The target is an SCP domain-containing protein from Myxococcota.

Target sequence: MKTMRWWFVAVLLGTAACGDADAGMDGCSDPELEVCQVFALVNEERAAAGLPAYTWNRELGISAQLHADDMVDQSYFSHTSLDGRTFDQRMRDAGYDGGPRGENIALGQRSAEQVMGDWMDSDGHRRNILSSNSNEIGVGFLDNRWVQNFGFADRSGE

Starting minibinder sequence: MIKIKLGEFNKKEAKEFIEQIKKDIPGDVDVFIRDIETGKKYKAEDLKFEEDDEEKKYTINIVI

Computed backbone of the complex, before any changes:
């Protein structure tokens, strides 16, 4: 009899609430990851403002992470990639099927708390975080580059 | 593209880097300065660099 299997099956069955297409990526749930800490802080700010939470989107996460990686690997800091792509093209290239809405980037902050505080203390960046025109987010982080990609999609029939 | 400098800045280095950032990055940019010892945060335009504490060290962070 597989008593260890029952124990692990109960843990896996606890993921029934994560039975959506992204059950293992149901948001960003690892509290040790900086991108997940940013995602949680974004939704704390939205809740404090009386706004619905953003939903993590896998493709926006890929887009944001690839841009963070590229800025580190090629030693630059810009919304425009060295190949000329803007955030909306990067999001489409990552497979995002919603409407692109915005991008925040940051350089040098050493924690999710620092970068969120700086974005919230900057009018344009705060507007993206508190937007009523977005409902999806992805976050990327490498070294000292932070990226948020914002989008909108109606997922209600899914 | 700006030359990227990270780490600790003294007062003179911070002033020079902030001026470079504002000159070289078009459009809206916000620069935040943190006193390493106290953790206190300032926007760059709010910090007076003529204080007598010449041994202070800062970090400088950018959002765009």

All structures and binding effects described here were computed, not measured.

## Design 1

The binder swaps Leu6Phe and Val63Leu were predicted to be very harmful, so the starting design remained the template. In a loop, Leu6 had touched the target's Leu107 and Asn144, whereas Phe6 kept only Asn144. On the third strand, Leu63 added target Ala106 to valine's partners, Asp118, Trp119 and His125. Three other binder residues lost contacts, suggesting that the extra bulk disturbed the fit.

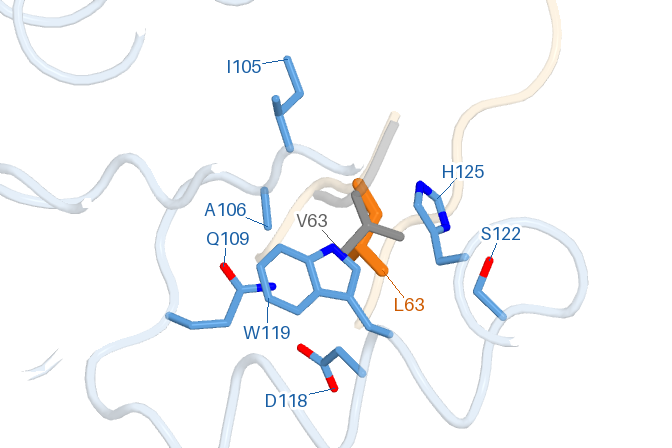
Val63Leu is shown with the old side chain gray, the new one orange, and target residues including Ala106, Trp119 and His125 blue. Throughout, dashed lines are the polar contacts of just the one model drawn; the text counts only contacts that most of the models share.

## Design 2

Phe32Leu with Ile64Val was expected to reduce affinity sharply, and no reliable pose emerged. Phe32, on the first strand, had rested against the target's Asp118 and Asp121. The terminal Ile64 had nestled against target Phe77, Ser78, His79 and Ile105. Smaller side chains may have covered both patches poorly.

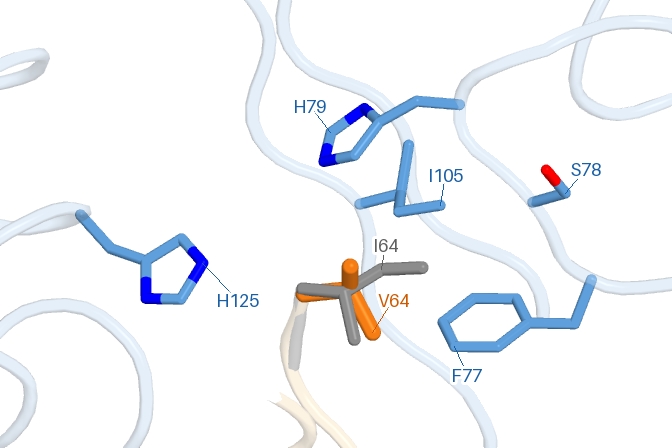
Ile64Val is shown beside target Phe77, Ser78, His79 and Ile105.

## Design 3

Pairing Ile62Val with Ile64Glu was predicted to do great harm, leaving the binding mode uncertain. Ile62 had lain against the target's Phe77 and Leu107, with a backbone hydrogen bond to Leu107. Trimming it while putting a charge into the partly nonpolar site at 64 plausibly weakened the third strand's hold.

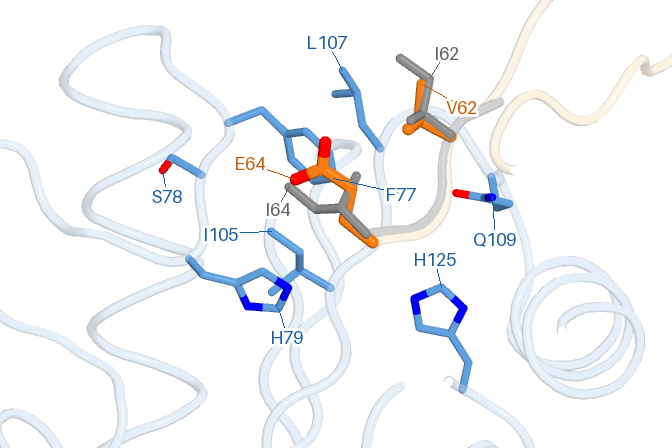
Ile64Glu and Ile62Val appear with target Phe77, Ile105 and Leu107.

## Design 4

A large drop in affinity was expected from Gly7Trp, Ile62Phe and Val63Leu. Loop residue Gly7 had only grazed the target's Arg110. All three swaps added bulk, so crowding was possible, but there was no dependable pose to confirm it.

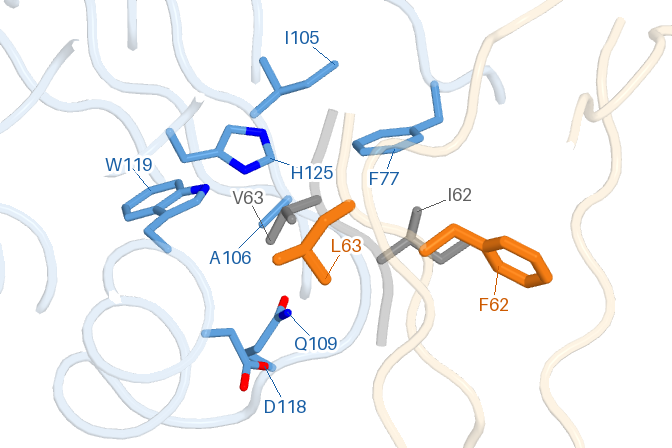
Val63Leu and Ile62Phe appear with target Phe77, Ala106 and Trp119.

## Design 5

Phe32Lys and Ile64Arg were predicted to be severely harmful, and the complex could not be modelled confidently. Lysine might have seemed suited to the target's Asp118 and Asp121, but it lacks phenylalanine's broad face. Arginine brought a charge to where isoleucine had met target Phe77 and Ile105.

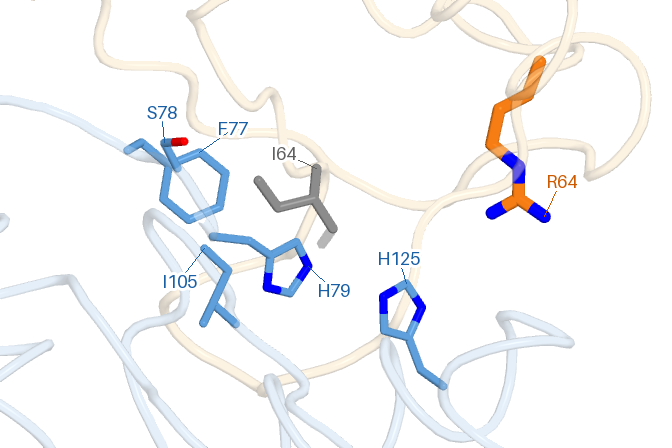
Ile64Arg is laid onto the template's pose beside target Phe77, His79 and Ile105.

## Design 6

Together, Arg34Thr, Val63Leu and Ile64Ser were expected to reduce affinity greatly. Thr34, on the first strand, lost arginine's contact with the target's Gln114 and its salt bridge to Asp118. Ser64 gained a hydrogen bond to target His79 but stopped packing against it and Ser78. Leu63 again reached target Ala106, yet the additions apparently could not offset the losses.

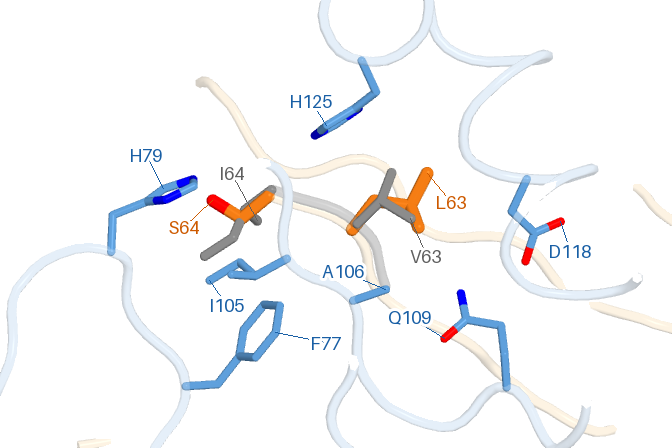
Ile64Ser and Val63Leu are shown near target Phe77, His79 and Ala106.

## Design 7

Arg34Tyr with Ile64Tyr was expected to enhance affinity, and this design became the template. Tyr34 still touched the target's Gln114, and a hydrogen bond to Asp118 replaced the salt bridge. Tyr64 kept all of isoleucine's packing partners and its backbone hydrogen bonds to target His79, Ile105 and His125. Binder Ile62 gained a backbone hydrogen bond to target Gln109, while binder Asn61 lost a bond to Gly108. Neither swap could be credited alone.

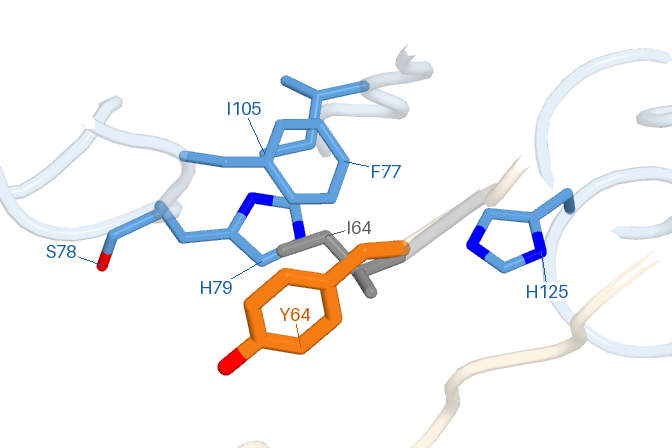
Ile64Tyr is shown among target Phe77, His79, Ile105 and His125.

## Design 8

Tyr34Arg, Thr59Phe and Asn61Glu were predicted to be helpful, and all were carried forward. On the third strand, Phe59 met the target's Arg110, where threonine had made no lasting contact. Aromatic rings pack well against arginine, which may explain the gain, as may binder Ile25 newly touching target Phe77. Arg34 touched target Gln114 without regaining its salt bridge. Glu61 kept target Gln109 but lost Gly108 and sat near the like-charged Asp118.

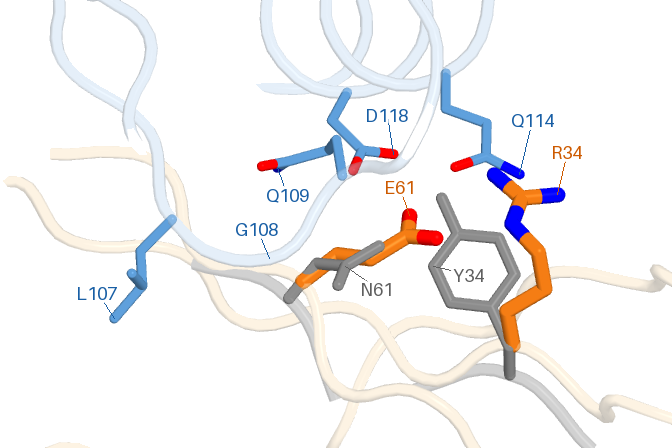
Asn61Glu and Tyr34Arg appear with target Gln109, Gln114 and Asp118.

## Design 9

The combination of Leu6Lys, Arg34Glu and Tyr64Glu was expected to reduce affinity drastically and gave no trustworthy pose. Charges replaced side chains that had packed against the target's Leu107 and Phe77, and Glu34 may also have been repelled by target Asp118.

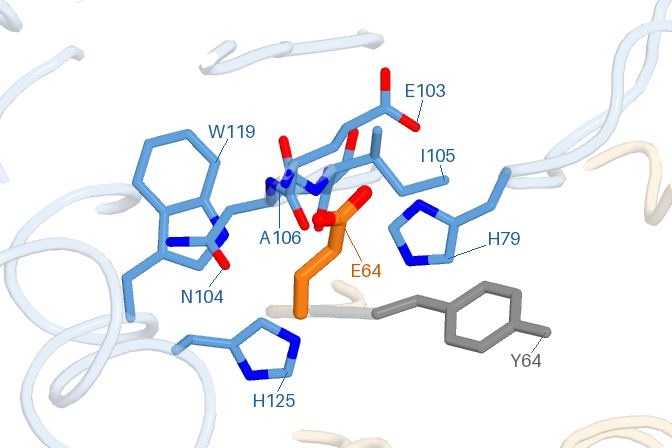
Tyr64Glu is laid onto the template's pose near target His79, Glu103 and Ile105.

## Design 10

Ile36Val and Tyr64Ile were predicted to be harmless but brought no clear gain, so the template stayed. Loop position 36 made no steady target contact with either side chain. Ile64 reproduced tyrosine's contacts, though binder Ile25 lost target Phe77. Position 64 apparently did not need a ring.

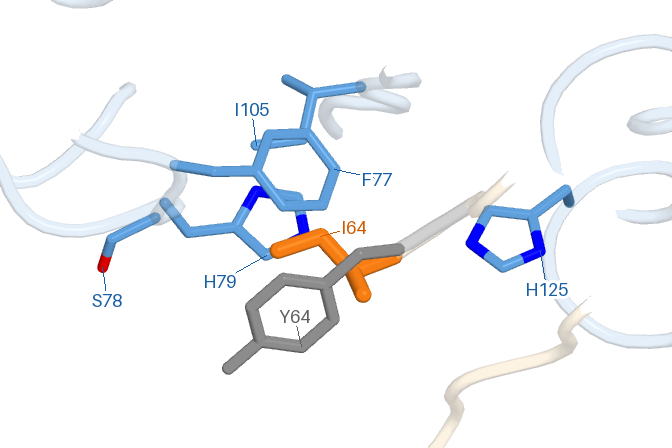
Tyr64Ile is shown beside target Phe77, Ser78, His79 and Ile105.

## Design 11

Considerable harm was predicted for Asp30His with Phe32Ile. Asp30, on the first strand, had hydrogen-bonded to the target's Ser122, which histidine merely brushed. Ile32 kept target Asp118 but lost Asp121. These losses apparently outweighed a restored salt bridge between binder Arg34 and target Asp118.

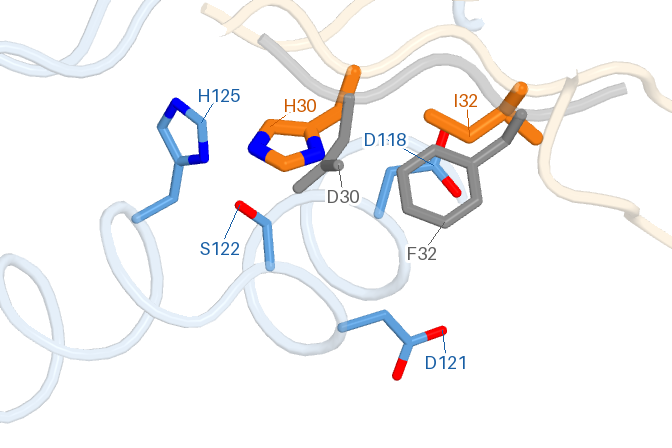
Asp30His and Phe32Ile appear with target Asp118, Asp121 and Ser122.

## Design 12

Leu47Tyr and Tyr64Met were expected to enhance affinity, and both entered the template. Loop position 47 had no steady target contact before or after. Met64 retained tyrosine's partners, while binder Ile25 lost target Phe77. Flexible methionine may have fitted more comfortably, but the contacts did not explain the gain.

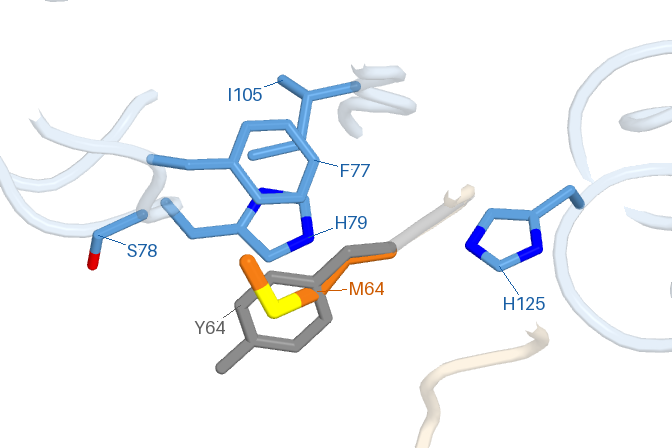
Tyr64Met is shown among target Phe77, Ser78, His79 and Ile105.

## Design 13

Phe32Leu, Phe59Leu and Val63Ala were predicted to be highly harmful. Leu59 still met the target's Arg110, but Leu32 lost target Asp121. Ala63 lost target Asp118 and only skimmed Trp119 and His125, probably leaving a gap that valine had filled.

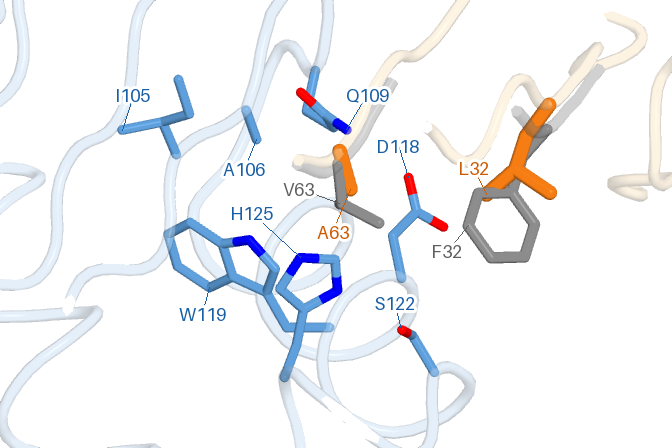
Val63Ala and Phe32Leu appear with target Asp118, Trp119 and His125.

## Design 14

Lower affinity was expected with Met1Arg, Phe59Arg and Val63Ala. The binder's first residue traded the target's Tyr76 for Leu82. Arg59 still touched target Arg110 but set two positive charges together, and Ala63 again made only faint contact. Repulsion and thinner packing could both have contributed.

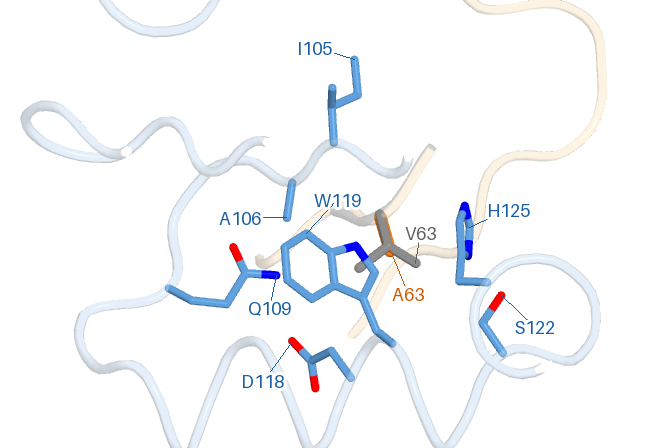
Val63Ala is shown near target Ile105, Ala106, Trp119 and His125.

## Design 15

Phe59Ala with Met64Val was predicted to be harmful. Ala59 no longer reached the target's Arg110. Val64 kept the backbone hydrogen bonds but stopped packing against target Ser78 and His79. Both side chains seemed too short for their sites.

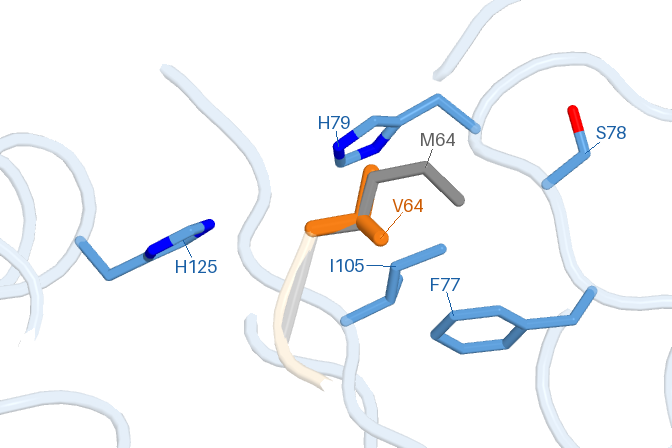
Met64Val is shown beside target Phe77, Ser78 and His79.

## Design 16

Ile60Phe, Glu61Tyr and Val63Ala were expected to reduce affinity steeply, and no convincing pose was found. Ile60 had lightly touched the target's Leu107 and Gly108, and Glu61 had lain against Gln109. Two new rings and a smaller residue at 63 may have unseated the third strand.

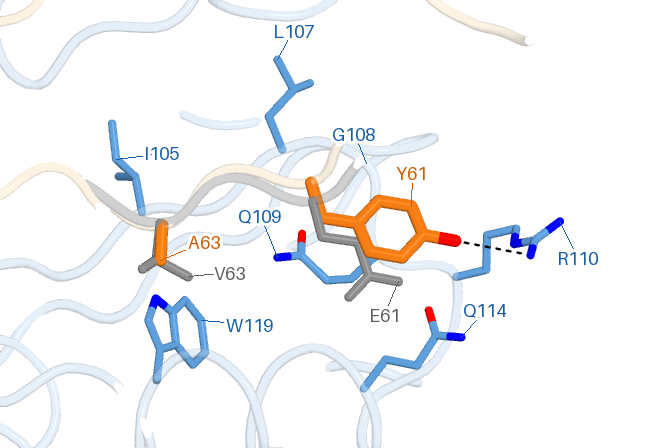
Glu61Tyr and Val63Ala appear with target Leu107, Gln109 and Trp119.

## Design 17

For Phe32Met, Glu61Gln and Val63Lys, the prediction was serious harm, with the pose left unresolved. Gln61 removed a negative charge near the target's Asp118. Any benefit may have been overwhelmed by losing the ring at 32 and placing lysine where valine had met target Trp119.

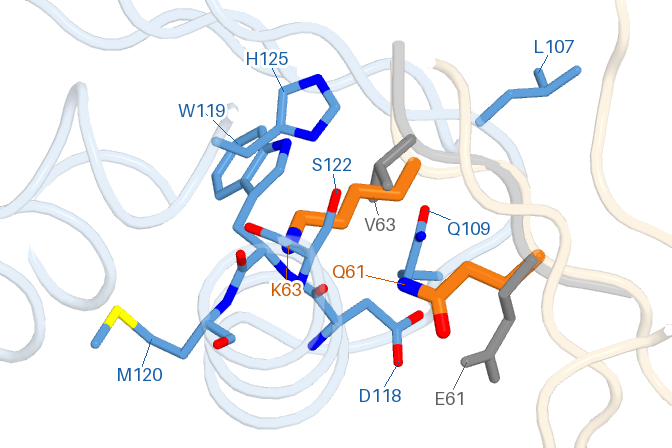
Val63Lys and Glu61Gln are laid onto the template's pose near target Gln109, Asp118 and Trp119.

## Design 18

Met1Leu, Ile4Val and Lys43Glu were expected to reduce affinity. Both loop residues kept the target's Tyr76, with Leu1 adding Leu82 and Val4 adding Leu107. Second-strand position 43 remained in slight contact with target Asp121. Reversing its charge could have been unfavorable, but the contacts offered no clear explanation.

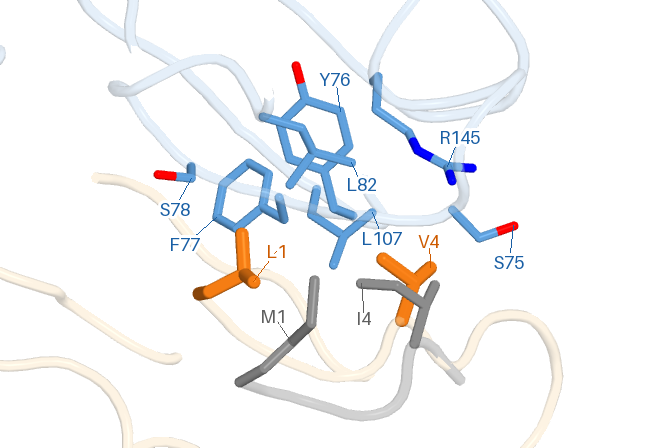
Ile4Val and Met1Leu appear with target Tyr76, Leu82 and Leu107.

## Design 19

Arg34His, Phe59Val and Val63Met were predicted to be very harmful and yielded no credible pose. The shorter residues at 34 and 59 may have fallen short of the target's Gln114 and Arg110, while methionine may have crowded valine's site against target Trp119.

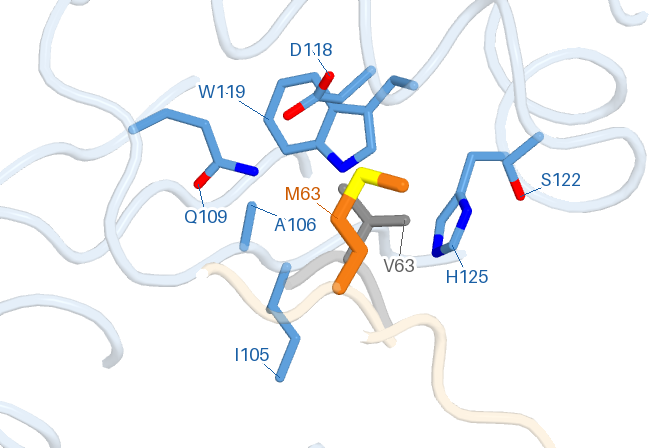
Val63Met is shown near target Asp118, Trp119 and His125.

## What the predictions favored

Design 12 was the best overall, with a confidently modelled interface and far better predicted binding than the start. It carried Leu47Tyr, Thr59Phe, Asn61Glu and Ile64Met, with position 34 back at arginine.

Final sequence: MIKIKLGEFNKKEAKEFIEQIKKDIPGDVDVFIRDIETGKKYKAEDYKFEEDDEEKKYFIEIVM

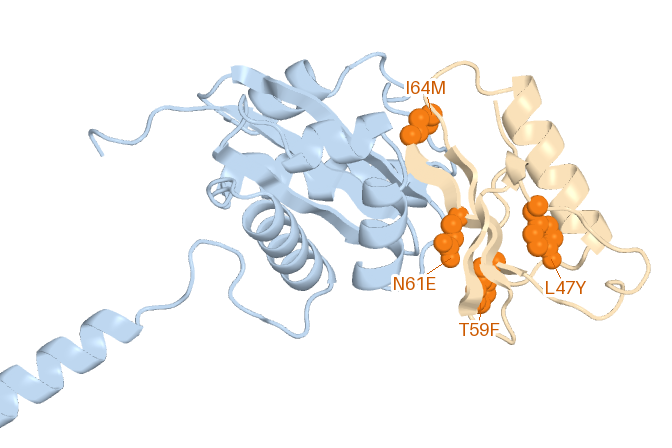
The final complex shows the target in pale blue, the binder in pale orange, and side chains that differ from the start as orange spheres.

Because swaps always came in groups, preferences at single positions remained inferences. The predictions favored a third strand whose backbone paired with the target's Ile105 and Leu107. Along it, they favored phenylalanine at 59 against target Arg110, isoleucine at 62 against Phe77 and Leu107, and compact valine at 63 against Trp119 and His125. Position 64 suited a sizeable uncharged side chain (methionine, tyrosine or isoleucine) spanning target Phe77, Ser78, His79 and Ile105.

Elsewhere, the best design kept Asp30 bonded to target Ser122, Phe32 across target Asp118 and Asp121, and Lys41 in salt bridges with those aspartates. Its Arg34 reached target Gln114, and its nonpolar residues at 1, 4 and 6 covered target Tyr76 and Leu107. The changes to avoid, according to the predictions, were replacing Phe32 or Val63, shrinking Phe59, adding bulk at 62, and putting a small or charged residue at 64.